# Fitting a helical minibinder to a Leptospira anti-sigma factor antagonist

The site on this Leptospira anti-sigma factor antagonist posed a problem of mixed chemistry. Its helices and loops placed greasy side chains beside serines, asparagines and charged groups. A binder had to cover the nonpolar surface without stripping water from polar atoms and leaving them unpartnered.

Target sequence: MARTEFEGLFIETRRLPVKEKEVLVVTMNGKVTNSNAFEISRKINFVFDEGVYEIILDLSALEYINSVGVATLLTLIKTVDQHNGKIVIGGLNHFLENVIRLMELPKKVAIYHTMDEAKTAF

Starting binder, 67 residues: SRRKRARFARRLGNASEATVTFWLDPYKGMVRRVRRKAAAIRRAGGRLPPAVEGFVQDADYQHDLLV

The binder met the site with three helices. Helix 1 lay against target F38, helix 2 stretched from target Q82 across A71 to L102 and M103, and helix 3 covered the region around target S67 and F95. All structures and binding effects here were predictions from computer models, not measurements. Each round altered the template, meaning the best design so far, and was judged against it.

## The surface around target S67

Round 1 combined F55S+L66A, and the predicted call was far worse. In the template, binder F55 on helix 3 rested against target N66, S67, V70 and V99, while binder L66 touched target F38. The variant could not be placed reliably on the target. Both substitutions removed nonpolar bulk, a plausible cause, though their effects could not be separated.

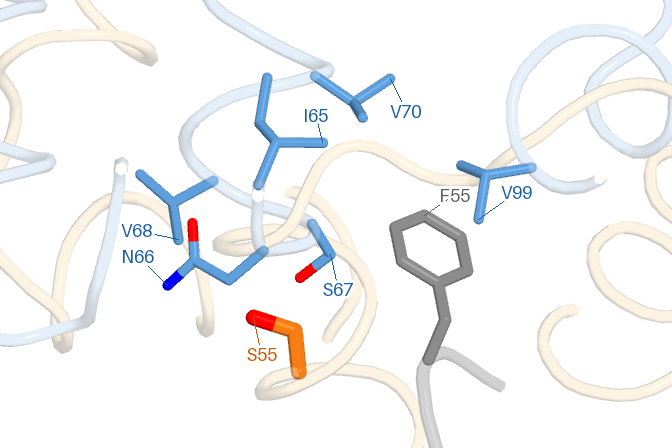
F55S laid onto the template's pose, with the old side chain in gray, the new one in orange and target residues, including S67, V70 and V99, in blue. Here and below, any dashes link polar atoms that lie close in one sampled model; the text counts only contacts that most of the models share.

In round 2, Y27T was predicted to be strongly detrimental for binding to the target. The ring of binder Y27, on helix 2, had covered target S67 and A71, and without it no convincing complex emerged. Such small target residues leave room for a broad ring, and threonine was probably too short to fill that space.

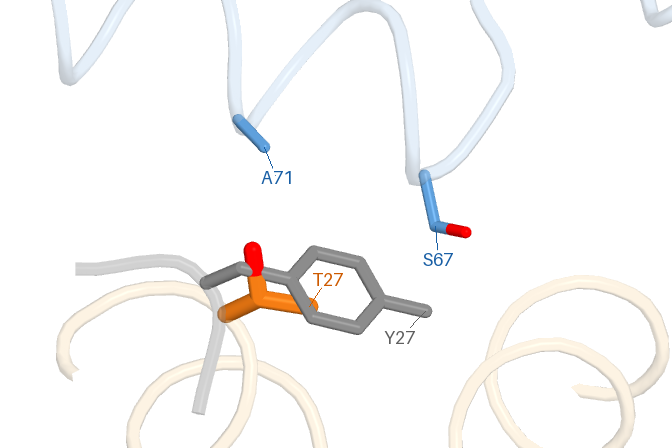
Binder Y27T beside target S67 and A71.

Binding under R11F+F55L, in round 3, was predicted to be severely impaired. Binder R11 on helix 1 had leaned on target F38 and made a backbone hydrogen bond to target R42. The variant's position was uncertain. Leucine kept binder position 55 greasy, so greasiness alone may have been insufficient there, but R11F could also have been responsible.

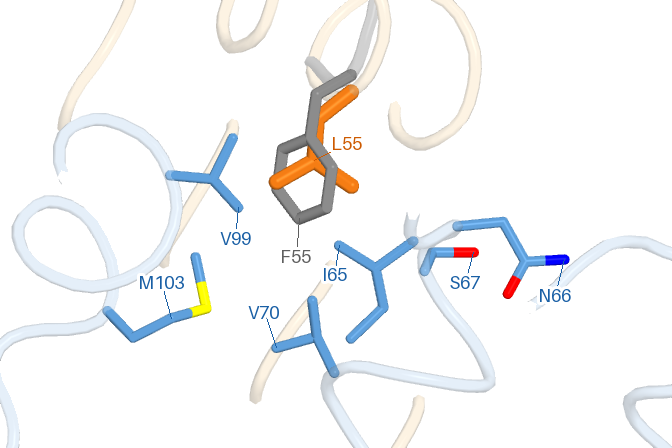
Binder F55L among target N66, S67, V70, V99 and M103.

## The flank at target N98 and L102

Round 4 paired F8R+V52K, and the computed call was worse. Binder F8 on helix 1 had touched target F38, whereas arginine found no lasting partner. On helix 3, binder K52 kept valine's contact with target N98 and also reached L102. New hydrogen bonds elsewhere, from binder W23 to target T72 and from binder K37 to the backbone of target R101, did not compensate. Lost nonpolar packing or a partly buried lysine charge could have explained the decline.

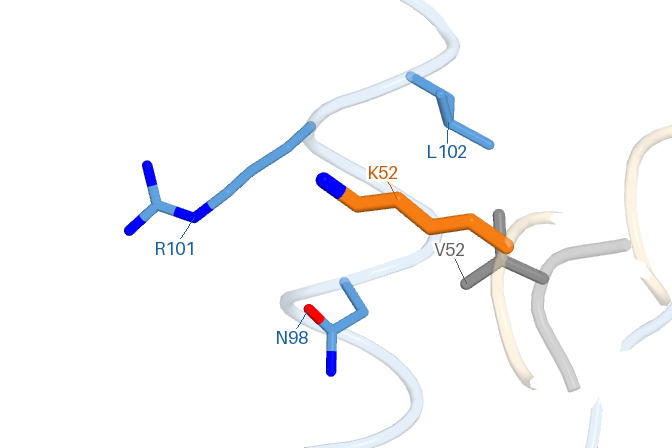
Binder V52K near target N98, R101 and L102.

For binding to the target, V34I in round 5 was predicted to be neutral. Either side chain at this helix 2 position sat against target L102 and M103. Binder R33 picked up a contact with target E104, and binder F55 with target I65, to no clear benefit. The extra carbon seemed merely tolerated, and the template kept valine.

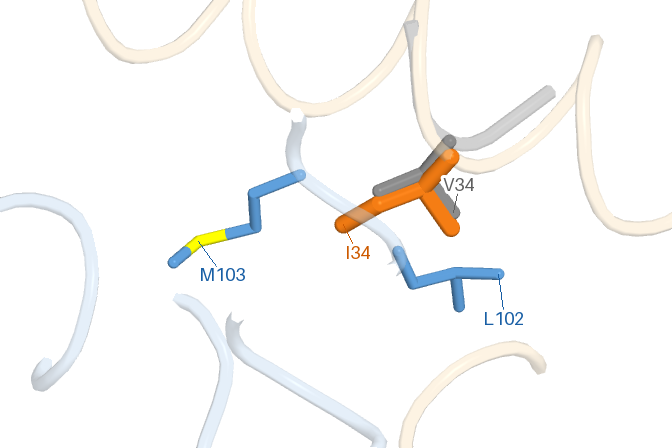
Binder V34I against target L102 and M103.

## Along the target helix from S67 to T75

Under Y27S+Q62R, in round 6, modelled binding was greatly impaired. Serine removed the ring over target S67 and A71. Arginine replaced binder Q62 on helix 3, which had hydrogen-bonded to target N34 and touched V68. No dependable arrangement of the chains was found. Given round 2, losing the ring might have sufficed, so the effect of arginine remained unknown.

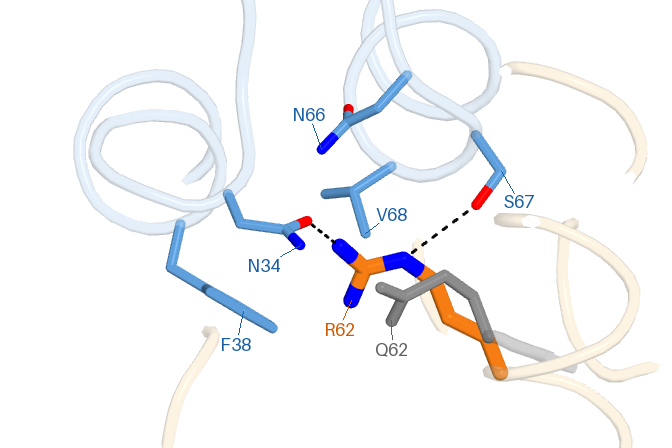
Binder Q62R with target N34, F38 and V68.

Round 7 introduced Y27F+Q57D, and the predicted call was better. Binder F27 covered target S67 and A71 as tyrosine had, while position 57 on helix 3 made no persistent contact before or after. Binder L12 and W23 gained contact with target F38, and binder D58 with target N66. The tyrosine hydroxyl thus appeared dispensable, and removing it may have made the ring easier to bury, but neither substitution could be credited alone. Both entered the template.

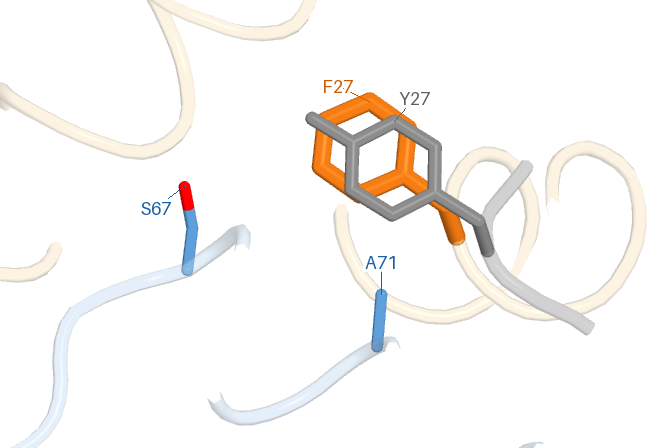
Binder Y27F beside target S67 and A71.

For target binding, P26W in round 8 was computed to be highly detrimental. Binder P26 on helix 2 had touched target L74, and tryptophan reached V70 as well. However, binder F22 and W23 both lost target T75, and W23 also lost target F38. A new salt bridge from binder R33 to target E104 and a hydrogen bond from binder K37 to the target R101 backbone did not offset this. The bulky indole probably pried its neighbours away.

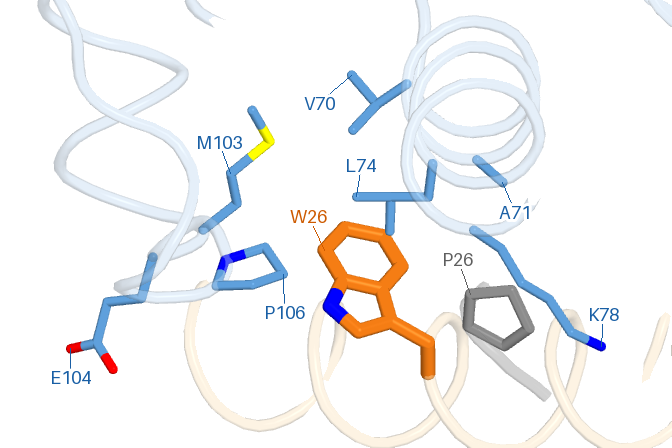
Binder P26W near target V70, L74, K78 and M103.

## The target segment from F95 to E104

Predicted binding under K37N, in round 9, was improved. Binder K37 on helix 2 had touched target L102 and formed a salt bridge with E104. Asparagine kept that packing and hydrogen-bonded to both the target's L102 backbone and E104, while binder R36 took up the salt bridge. Binder L48 and V52 gained contacts with target L102 and F95 respectively, although the contacts added in round 7 lapsed. A short amide apparently suited this edge better than a long, flexible cation. N37 was carried forward.

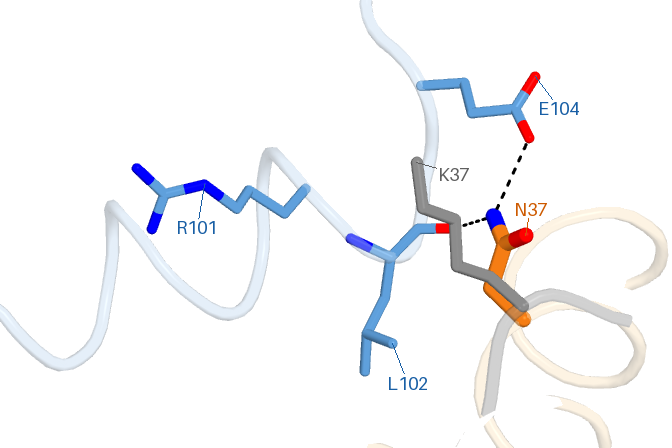
Binder K37N with target R101, L102 and E104.

Round 10 brought E17D+V52T, and the computed call was better. Binder position 17 on helix 2 had no stable target partner in either form. Binder V52 had touched target F95 and N98, and threonine gave up the former while adding a hydrogen bond to the latter. A hydroxyl on a side chain of valine's shape offered a reasonable explanation, though V52T was never tested alone. The template took both substitutions.

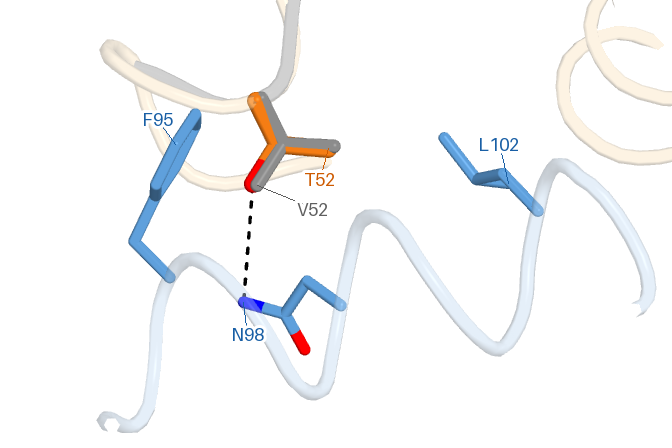
Binder V52T near target F95, N98 and L102.

## The middle of the site and its E104 border

In round 11, F27E was predicted to be very detrimental for binding. The binder's ring had lain over target S67 and A71, and the glutamate variant found no well-defined placement. Those target residues offered no positive charge to balance a buried carboxylate. Together with the threonine and serine variants, this suggested a need for a broad, largely nonpolar side chain.

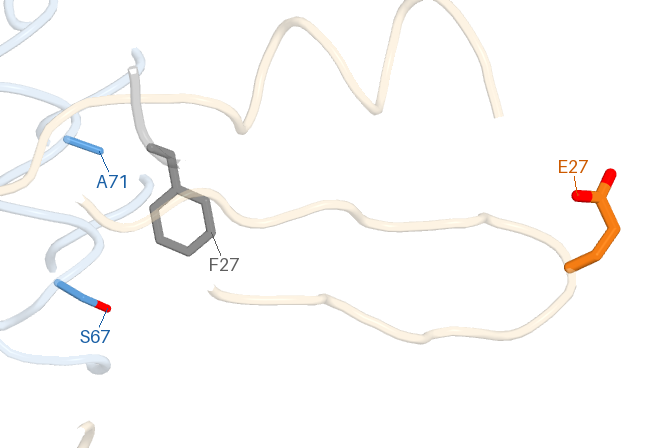
F27E laid onto the template's pose, beside target S67 and A71.

Binding under F55I, in round 12, was impaired in the prediction. Binder F55 had spanned target N66, S67, V70, F95 and V99, whereas isoleucine reached only Y64 and F95. Binder F27 also lost target S67, and binder T52 lost its hydrogen bond to target N98. Since isoleucine is thoroughly hydrophobic, the missing properties were probably the ring's reach and flat shape.

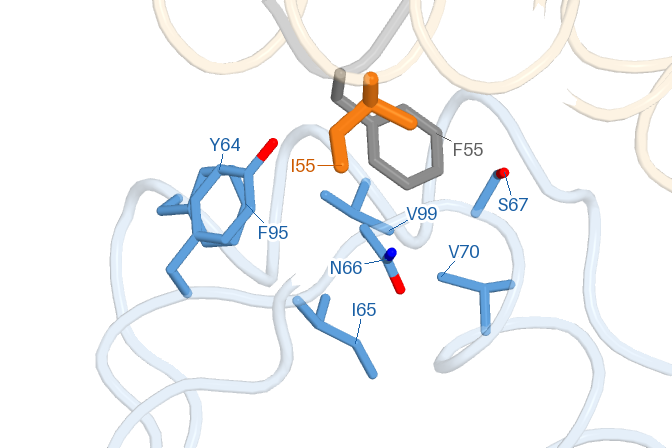
Binder F55I among target Y64, S67, V70, F95 and V99.

Round 13 tested A59N, and the modelled call was far worse. Binder A59 on helix 3 had only grazed target S67, and asparagine hydrogen-bonded to it. Binder F27 gained target V68, and binder F55 made a backbone hydrogen bond to target Y64. Yet binder W23, R33 and L66 lost contacts with target T72, M103 and F38 respectively. Such scattered losses suggested that a larger residue in a tight space had shifted the whole binder.

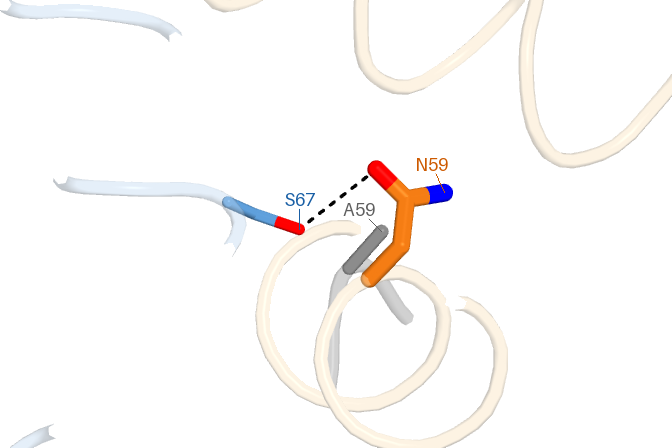
Binder A59N next to target S67.

For binding to the target, N37L in round 14 was computed to be detrimental. Leucine still rested on target L102 but could not reproduce asparagine's hydrogen bonds to that residue's backbone and to target E104. The bond between binder T52 and target N98 also disappeared. Because leucine and asparagine are similar in size, the comparison pointed to the value of the amide.

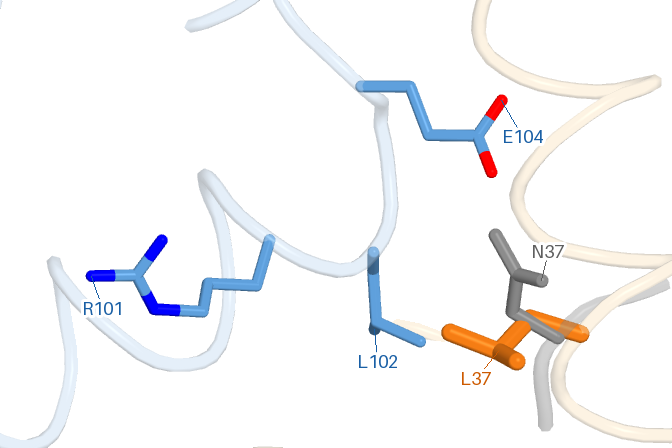
Binder N37L with target R101, L102 and E104.

## The patches at target V70 and F38

Under F27S+F55D, in round 15, predicted binding was severely impaired. The binder's rings had together covered the surface from target A71 through S67 and V70 to V99. With small polar residues in their place, the model gave no trustworthy complex. Lost packing and the cost of burying aspartate were both likely contributors.

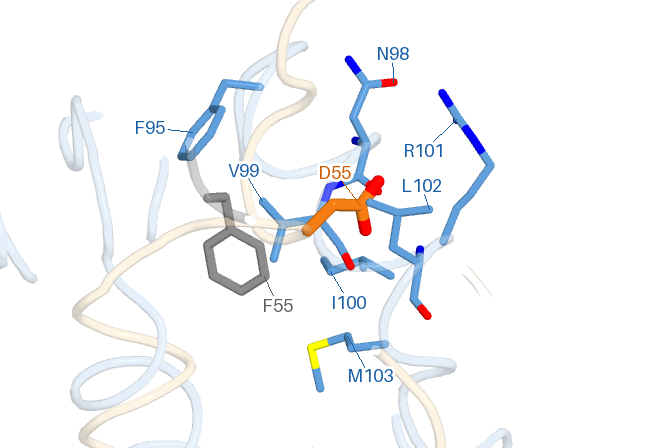
F55D laid onto the template's pose, with target F95, N98, V99, L102 and M103.

Round 16 made the single substitution F55T, and the predicted call was far worse. No reliable binding geometry remained once the ring between target S67, V70 and V99 was gone. Threonine branches like isoleucine but is smaller and more polar, which may explain its heavier penalty.

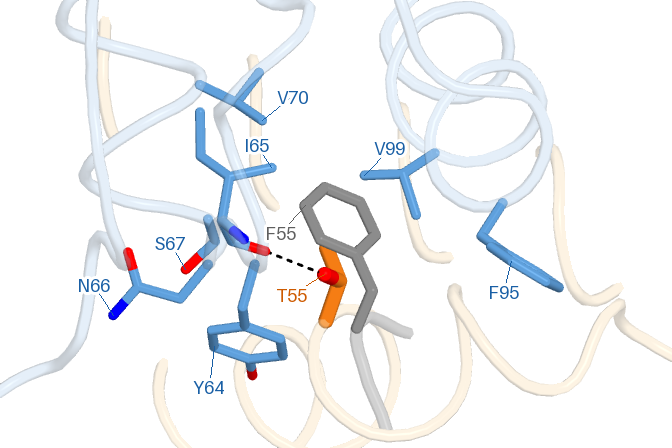
Binder F55T among target N66, S67, V70, F95 and V99.

For target binding, F8L in round 17 was predicted to be beneficial. Leucine on binder helix 1 met target F38 just as phenylalanine had, so the contacts did not explain the gain. Unlike the arginine of round 4, it preserved a nonpolar partner for that ring. L8 joined the template.

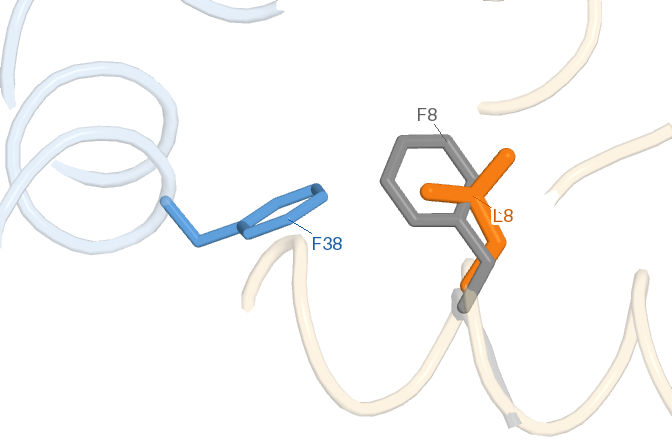
Binder F8L against target F38.

Binding under F55Q+Q62T, in round 18, was computed to be greatly impaired. Glutamine put a flexible polar group where the binder's ring had met target V70, F95 and V99, and threonine was probably too short to keep binder Q62's hydrogen bond to target N34. The variant could not be positioned with confidence. Earlier rounds made F55Q the likelier cause, without clearing Q62T.

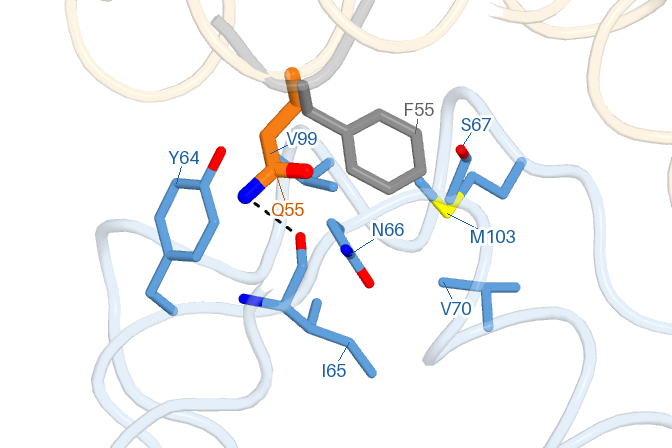
Binder F55Q among target N66, S67, V70, V99 and M103.

## The whole interface

The best design carried F8L+E17D+Y27F+K37N+V52T+Q57D. Its interface was modelled with confidence, and its predicted binding was far better than that of the start.

Final sequence: SRRKRARLARRLGNASDATVTFWLDPFKGMVRRVRRNAAAIRRAGGRLPPATEGFVDDADYQHDLLV

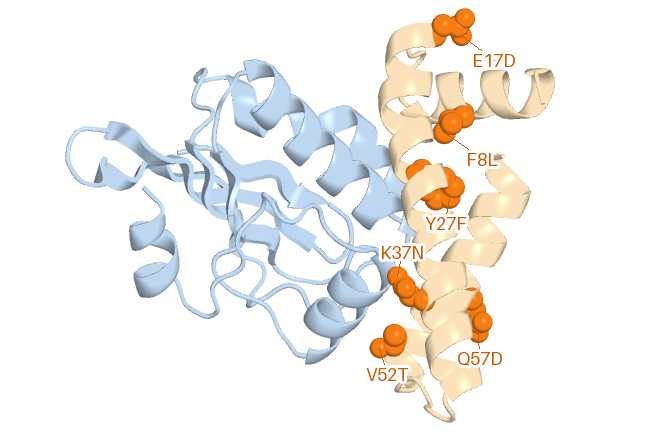
The final complex, with the target in pale blue, the binder in pale orange and side chains that differ from the start as orange spheres.

Above all, the predictions favored aromatic rings at binder positions 27 and 55, one over target S67 and A71 and the other reaching from target N66 to V99. Every variant lacking either ring fared worse. Around them, binder F22, W23 and M30 lined the target helix running from S67 to Q82, and binder D58 hydrogen-bonded to target S67, though none of these was varied.

At the edges, the predictions favored compact side chains matched to their neighbours: asparagine at binder position 37 for the target's L102 backbone and E104, leucine at binder position 8 for target F38, and valine or isoleucine at binder position 34. Binder T52, facing target N98, was supported only in combination with E17D.

The models disfavored small or charged replacements for the central rings, leucine in place of the amide at binder position 37, and added bulk at binder positions 26 and 59, where a new local contact came at the expense of the surrounding fit.